User: The target is N-(5'-phosphoribosyl)anthranilate isomerase from Alphaproteobacteria: MTIKIKICGLSSQEQIEMVRVSGAEICGFIFAEPSPRRIEPEYAEKNFFSKAASDIQRVAVFVDADSNYIERCVASVNANIIQLHGDETIDRCVEIKNSFGLPIIKAFGISSELDLASSERYCDVVDYFLFDAKPDIGLYKQRGGLNKTFDWSILENWKGGDYYLSGGLNENNINDAIKFSSASVIDVSSGVENEPGLKDREKIKNFVKLTRMAYERKND

The starting minibinder is: MSEEEKKKEILYVLKDLEDFLKRIKSSPFNERQLAFYIRMAMRRAEFLKNGEIKGVSEEDIEAFIEWVMNFLKRNFSSEEIKKAMKEAEKEL

Predicted complex (target, then binder):
């Protein structure tokens, strides 16, 4: 079994094609503010919707969005999966699941074992967990894309099943991330960019290659 | 756009709808979820109608709608489809 790779924060048909040729399995589209990678659903629908319907899994990413906005955005990229990266409650996750019938990823910012423990209540509601670096305490509202890692040894105590690992991953740290975690999916955004929102074809190819090599070595 | 490229684009849209319907079919019937799929199909028909894929005819759009309706009839009862259609017409 191989590890899956998600490339998040796509904003053009060219970037979707970069992911497809790299062999990564999952694309992410960010519809949340504030994000330098945020796209508008009208733009996505007009400019790359028809080609986003390839064999790649498509994740629409939100932070505390209402259901009408979720519907518009999911439709605009033909999303297969909804990612909730805000403070969505268990009841909100149930409501979204009932409305759309799509798998749900719930993301949690992790800086301690307490953060991990608090996420366990979602096990009966969401389909996948995503563990990301926690924003610094204070006024920053950006969720995801912080180019920041956390202590992956915290995840050794996780018992809630398969998860996505996110937060500051790049070609320089992916070996350690694979070695010291049990993620089923590796999620990268800024680590394969030249600048926020500008994906680099070679960085994507290298990241995918290194991730799979690291996984194979771990499972020897 | 060539006739071949147009057909390819339409087939991508059809495949995504088919995949969504298969997921819903594997679960207990939920009229809100099926209504969401119907609204997605309507948005796709509007996308085709507005000329974003050049060379799409009224006949192509009618064929798409007929395909959607036939898929629904093959997988759901008349009552289930009627309920979902009513729900799809409501605003969220």
């Amino acid at each position: 079994m191989t590890i899956k790779i998600k490339i998040c924060g796509l904003s053009s048909q060219e970037q979707i094609e970069m992911v497809r040729v790299s062999g990564a399995e999952i694309c992410g589209f960010i519809f949340a503010e504030p994000s330098p990678r945020r796209i508008e659903p009208e733009y996505a629908e007009k400019n790359f919707f028809s080609k986003a319907a390839s064999d790649i899994q498509r994740v629409a990413v939100f932070v505390d969005a209402d259901s009408n906005y979720i519907e518009r955005c999911v439709a605009s990229v033909n999303a297969n999966i909804i990612q909730l990266h805000g403070d969505e409650t268990i009841d909100r996750c149930v409501e979204i699941k009932n409305s759309f019938g799509l798998p749900i990823i719930k993301a949690f910012g992790i800086s301690s074992e307490l953060d991990l423990a608090s996420s366990e209540r979602y096990c009966d509601v969401v389909d996948y967990f995503l563990f990301d670096a926690k924003p610094d305490i204070g006024l920053y509202k950006q969720r995801g894309g912080l180019n920041k890692t956390f202590d992956w040894s915290i995840l050794e105590n996780w018992k809630g099943g398969d998860y996505y690992l996110s937060g500051g991953l790049n070609e320089n740290n992916i070996n350690d991330a694979i070695k010291f975690s049990s993620a089923s999916v590796i999620d990268v955004s800024s680590g394969v960019e030249n600048e926020p929102g500008l994906k680099d074809r070679e960085k994507i190819k290298n990241f995918v290659k290194l991730t799979r090599m690291a996984y194979e070595r771990k499972n020897d | 756009m060539s006739e071949e490229e147009k057909k390819k684009e339409i087939l991508y849209v059809l495949k995504d709808l088919e995949d969504f319907l298969k997921r819903i079919k594997s679960s207990p019937f939920n009229e809100r979820q099926l209504a969401f799929y119907i609204r997605m199909a309507m948005r796709r028909a509007e996308f085709l109608k507005n000329g974003e894929i050049k060379g799409v005819s009224e006949e192509d759009i009618e064929a798409f709608i007929e395909w959607v309706m036939n898929f629904l009839k093959r997988n759901f009862s008349s009552e289930e489809i009627k309920k979902a259609m009513k729900e799809a017409e409501k605003e969220l």

Where does it sit?

Advisor: Its first two helices cover a target surface that includes the loop from F49 to S54, R58, E71, V74, N78 and the stretch from K97 to P103. All structures and binding effects here come from a prediction model, not from laboratory tests.

User: What does the first trial, R44Q+F47L+I53V, do?

Advisor: On binder helix 2, R44 touches target F49 and hydrogen-bonds to N78 and the A75 backbone, while F47 rests on target E45 and F49. Loop residue I53 has no steady contact. Predicted binding is improved, and all three mutations stay. The pose shifts: Q44 grazes target N78, L47 grazes target S50, and V53 meets target K51. Smaller side chains may let the binder settle differently, but their contributions cannot be separated.

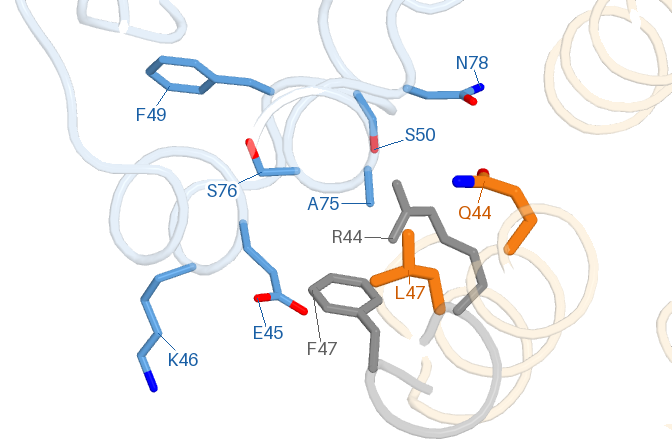
R44Q and F47L near target E45, F49 and N78, with old side chains gray, new ones orange and target residues blue. Only one of the repeated predictions is pictured each time, with dashes for its possible hydrogen bonds; only those that persist from model to model count as bonds in the text.

User: What about V13L, on helix 1?

Advisor: V13 has no steady target contact in this pose. The variant is a better predicted binder and is carried forward. L13 just reaches target N78, and binder D16 regains a hydrogen bond to it. The longer side chain may fill space that valine leaves empty.

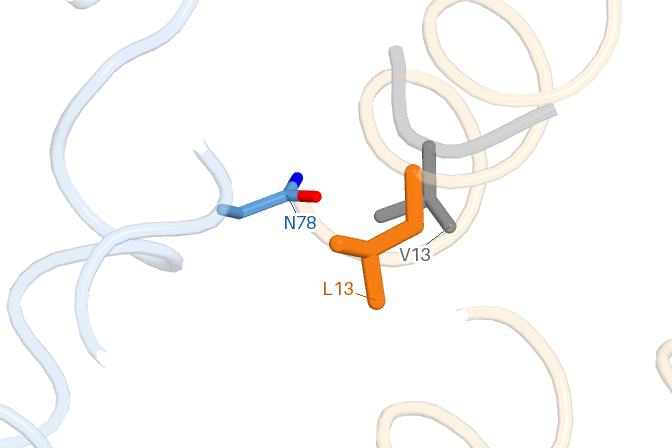
V13L beside target N78.

User: And Y12F+D16V+N70K?

Advisor: On helix 1, Y12 lies against target S54, while D16 forms a salt bridge with target R58 and hydrogen-bonds to N78. N70, on helix 3, makes no steady contact. Predicted affinity increases, so this becomes the best design so far. F12 nestles against target S50, A53, R58 and N78, V16 touches N78, and K70 stays off the interface. Nonpolar packing may outweigh the lost salt bridge, though no mutation is tested alone.

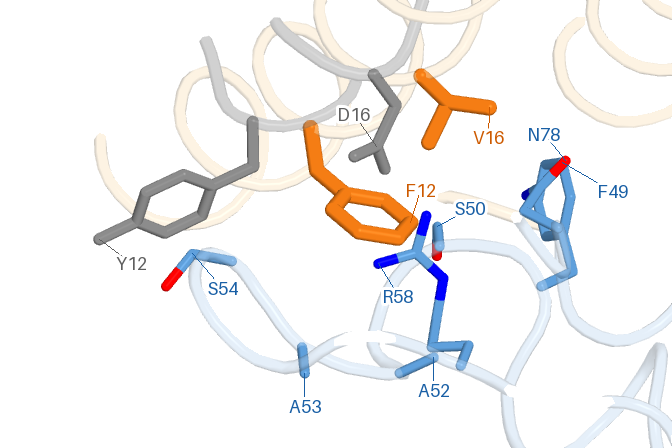
Y12F and D16V near target S50, A53, R58 and N78.

User: How does L13M+R23S fare?

Advisor: On helix 1, L13 now contacts target F49 and S50, and R23 lies along target P103. The result is a large predicted loss, and neither is kept. M13 retains only F49, while S23 hydrogen-bonds to the target's G101 backbone. Reduced packing at either position could be responsible.

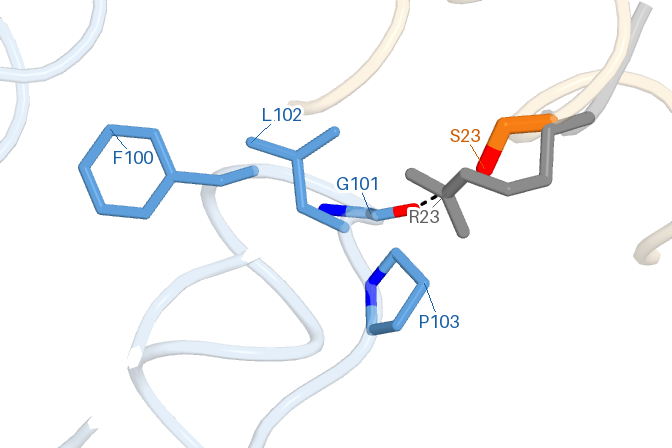
R23S near target G101, L102 and P103.

User: What happens with V16I+R43K+L47Q?

Advisor: V16 touches target N78. On helix 2, R43 pairs with target E45 while sitting near the like-charged R72, and L47 covers target E45 and F49. Predicted binding is sharply reduced. I16 and K43 keep the N78 contact and the salt bridge, but Q47 only brushes E45. Losing nonpolar cover over F49 is one plausible cause.

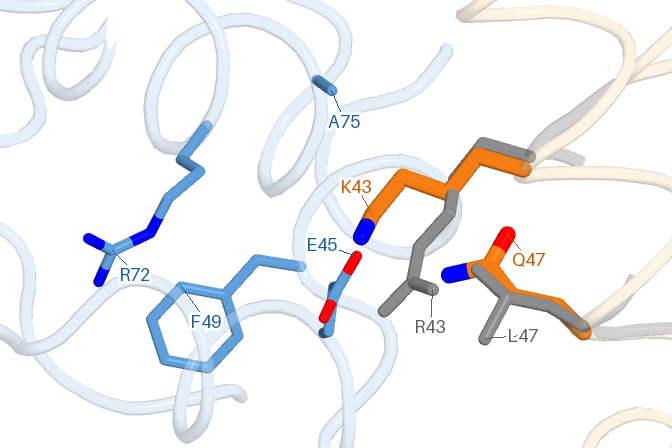
R43K and L47Q near target E45, F49 and R72.

User: And L13M alone?

Advisor: It replaces the leucine against target F49 and S50. This is a poorer predicted binder than the best design so far. M13 again loses S50, as does binder F12, so branched leucine probably fits better than flexible methionine. The loss is smaller than with L13M+R23S, suggesting that R23S adds a cost.

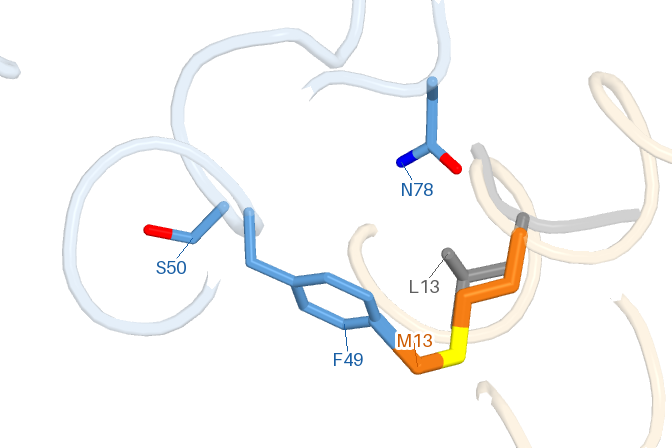
L13M near target F49, S50 and N78.

User: What does E9N do?

Advisor: E9, early in helix 1, hydrogen-bonds to target S50 and forms a salt bridge with target K51. The mutation is predicted to be very harmful. N9 hydrogen-bonds to K51, but the pose shifts and binder F12 leaves target A53 and R58. A shorter, neutral amide apparently cannot anchor this end as glutamate does.

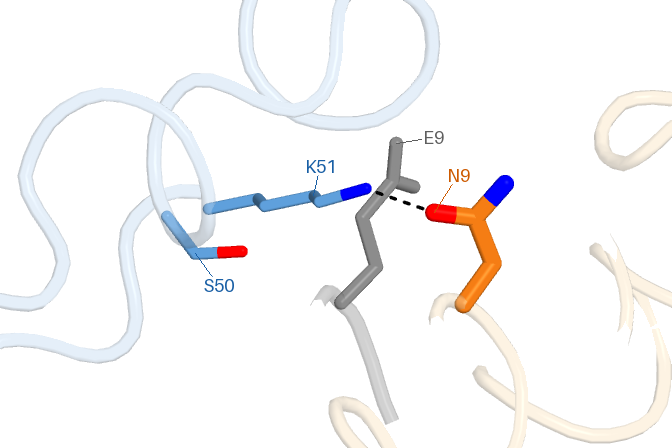
E9N beside target S50 and K51.

User: What about F36S?

Advisor: F36, on helix 2, sits against target E71, V74 and F100. Predicted affinity decreases steeply. No reliable pose emerges, so new contacts are unknown. Small, polar serine probably leaves this largely hydrophobic patch unfilled.

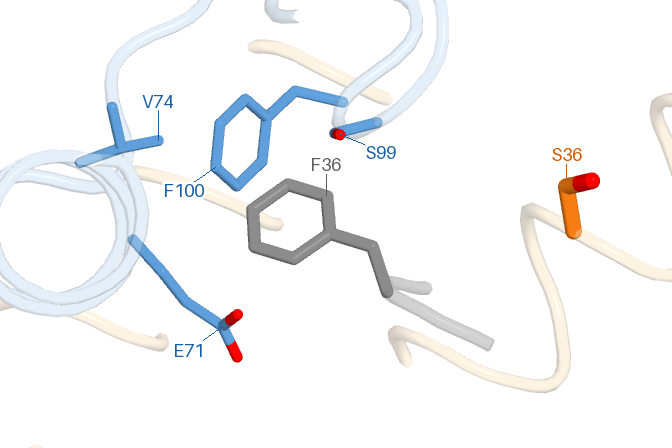
F36S overlaid on the earlier design's pose, near target E71, V74 and F100.

User: And F12K+F36V?

Advisor: F12 contacts target S50, A53, R58 and N78, and F36 covers the patch around target V74. Predicted binding is greatly reduced, with no dependable placement. Lysine could be repelled by R58, and valine may be too small for the patch; either might suffice.

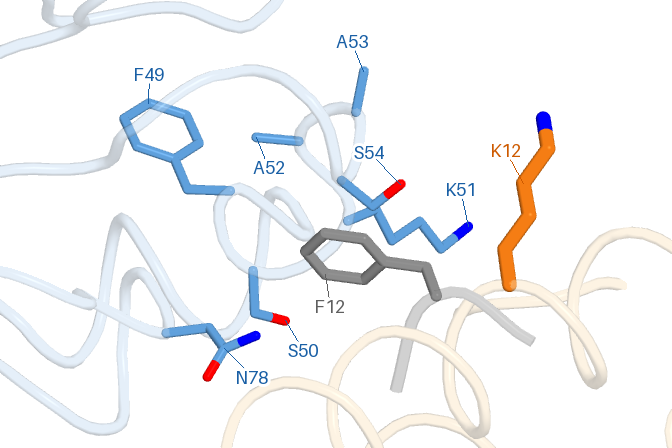
F12K near target S50, A53 and N78.

User: How about F12L+F36E?

Advisor: These replace the same rings, against target A53 and V74 respectively. This too is a much poorer predicted binder, and its pose is uncertain. Glutamate would bring negative charge beside target E71, though leucine's share of the loss is unknown.

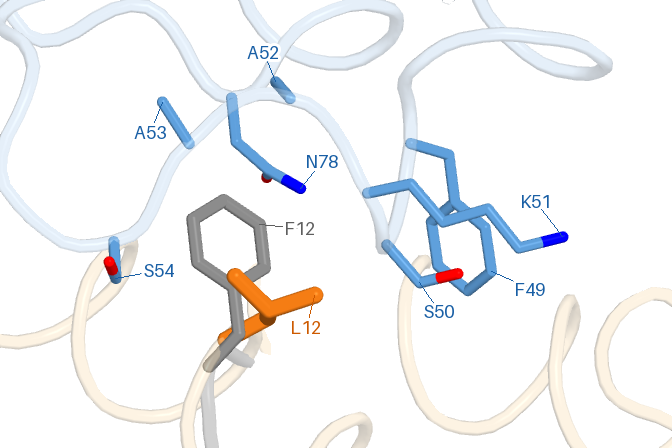
F12L overlaid on the earlier design's pose, near target S50, A53 and N78.

User: What comes of F12L+F20T+S26K?

Advisor: Along helix 1, F12 lies between the target's A53 loop and N78, F20 rests on target F100 and L102, and S26 has no steady contact. Together the mutations bring a large predicted loss. L12 touches target K51 instead, T20 skims target N78, and K26 finds no partner. Binder E9 also loses target S50. Removing both rings probably loosens the helix's fit.

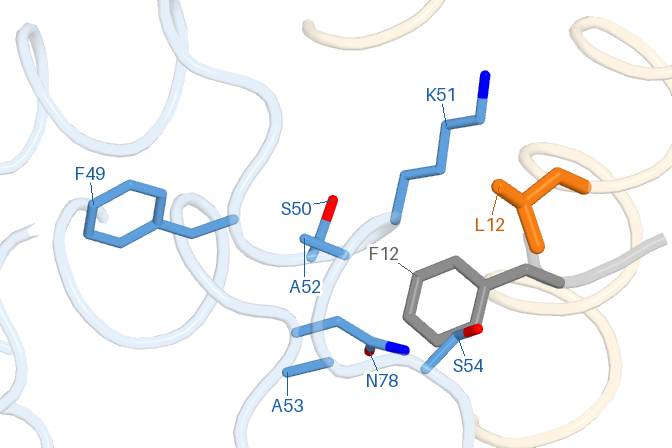
F12L near target S50, K51 and A53.

User: And R39Y+R43K+L92V?

Advisor: On helix 2, R39 and R43 form salt bridges with target E71 and E45 respectively. The terminal L92 has no steady contact. The combination is predicted to be very harmful and yields no trustworthy pose. Tyrosine cannot replace the charge pairing with E71, but R43K, present in another large predicted loss, may also matter.

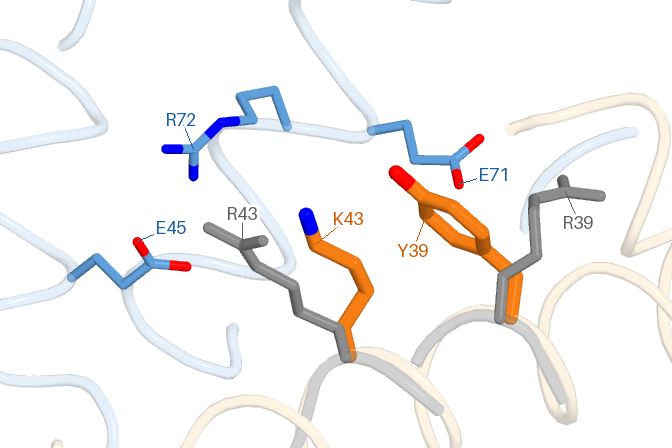
R43K and R39Y overlaid on the earlier design's pose, near target E45, E71 and R72.

User: What about K22E+E91K?

Advisor: Neither K22, on helix 1, nor E91, on helix 4, steadily touches the target. The pair gives a predicted gain and joins the best design so far. K91 hydrogen-bonds to target N68 and forms a salt bridge with target E71, while E22 makes no contact. Positive charge plausibly suits this acidic spot, although E91K is not tested alone.

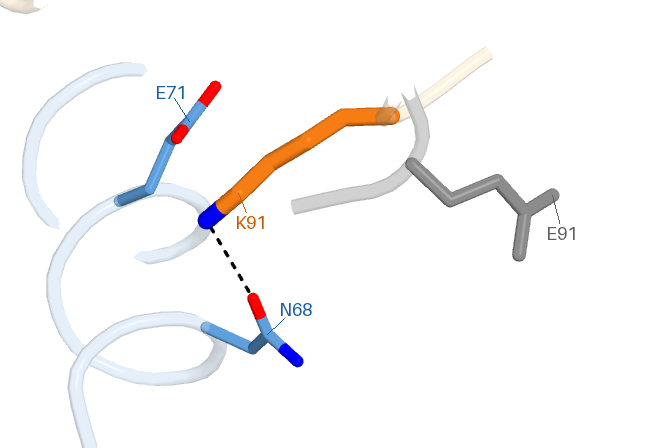
E91K beside target N68 and E71.

User: How does F20H+I24L+E31L do?

Advisor: F20 contacts target F100 and L102, nearby I24 grazes target G101, and E31, on helix 2, has no steady contact. Predicted affinity decreases markedly. H20 only brushes target A79 and L102, neither leucine makes steady contact, and binder E9 loses target S50. Any of the three could be disturbing the fit.

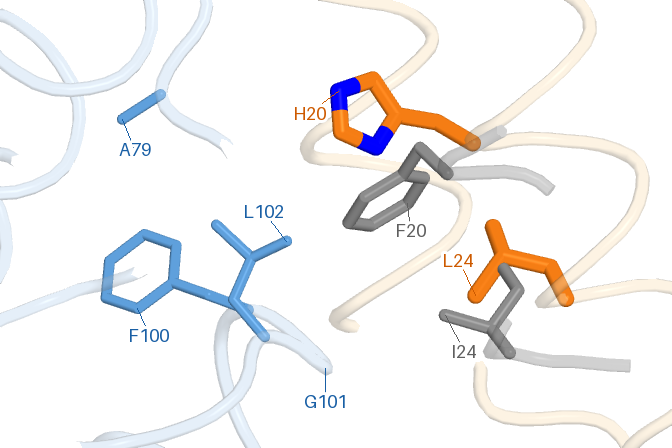
F20H and I24L near target A79, F100, G101 and L102.

User: And F20H by itself?

Advisor: It replaces the ring against target F100 and L102. Predicted binding is essentially unchanged, so the best design so far keeps F20. H20 still rests on L102 and hydrogen-bonds to the F100 backbone, which may compensate for its lower hydrophobicity.

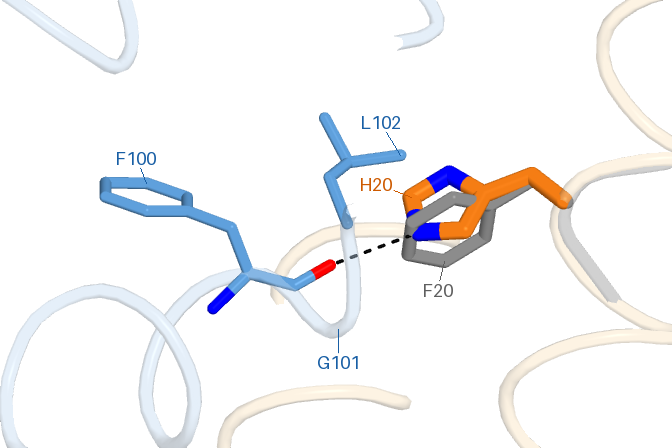
F20H near target F100, G101 and L102.

User: What about I24L+E31L?

Advisor: I24 lightly touches target G101, and E31 has no steady partner. Predicted binding is strongly reduced, so this pair can account for the preceding triple's loss. Neither leucine steadily meets the target, while binder E9 and L13 lose target S50. Direct contacts explain little; altered packing within the binder is possible.

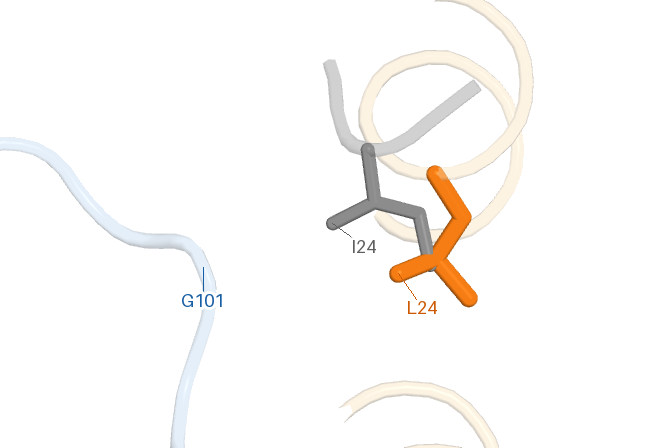
I24L near target G101.

User: Which design is best overall?

Advisor: The one reached with K22E+E91K, which also carries R44Q+F47L+I53V, V13L and Y12F+D16V+N70K. It is a far better predicted binder than the start, with a confidently modelled interface.

Its sequence is: MSEEEKKKEILFLLKVLEDFLERIKSSPFNERQLAFYIRMAMRQAELLKNGEVKGVSEEDIEAFIEWVMKFLKRNFSSEEIKKAMKEAEKKL

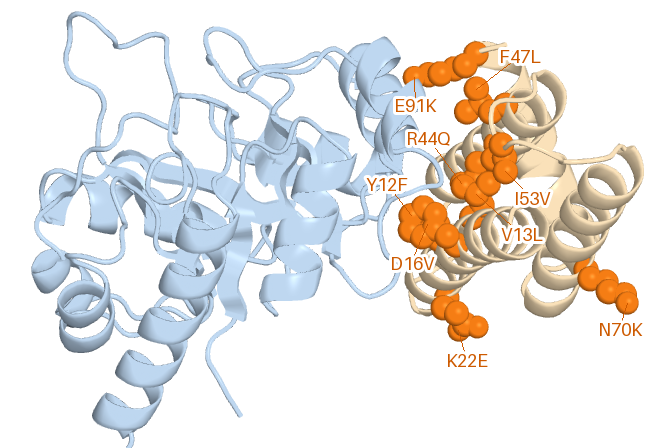
The final complex, with the target pale blue, the binder pale orange and side chains that differ from the start as orange spheres.

User: What does this target want from a binder?

Advisor: The predictions favor a nonpolar center: binder F36 against target V74 and F100, F12 against target A53 and R58, L13 and L47 on target F49, and V16 on target N78. Binder position 20 accepts phenylalanine or histidine beside target L102.

Around that center, they favor complementary charges: binder E9 for target K51, R43 for target E45, R39 and K91 for target E71, and R23 for target D127. Binder N30 and Q33 hydrogen-bond to the target backbone around N98, and Q44 to target N78.

They disfavor serine at binder position 36, asparagine at 9, methionine at 13, and the pair I24L+E31L. Replacing F12, R23, R39 or L47 also looks risky, though that evidence comes only from combined mutations.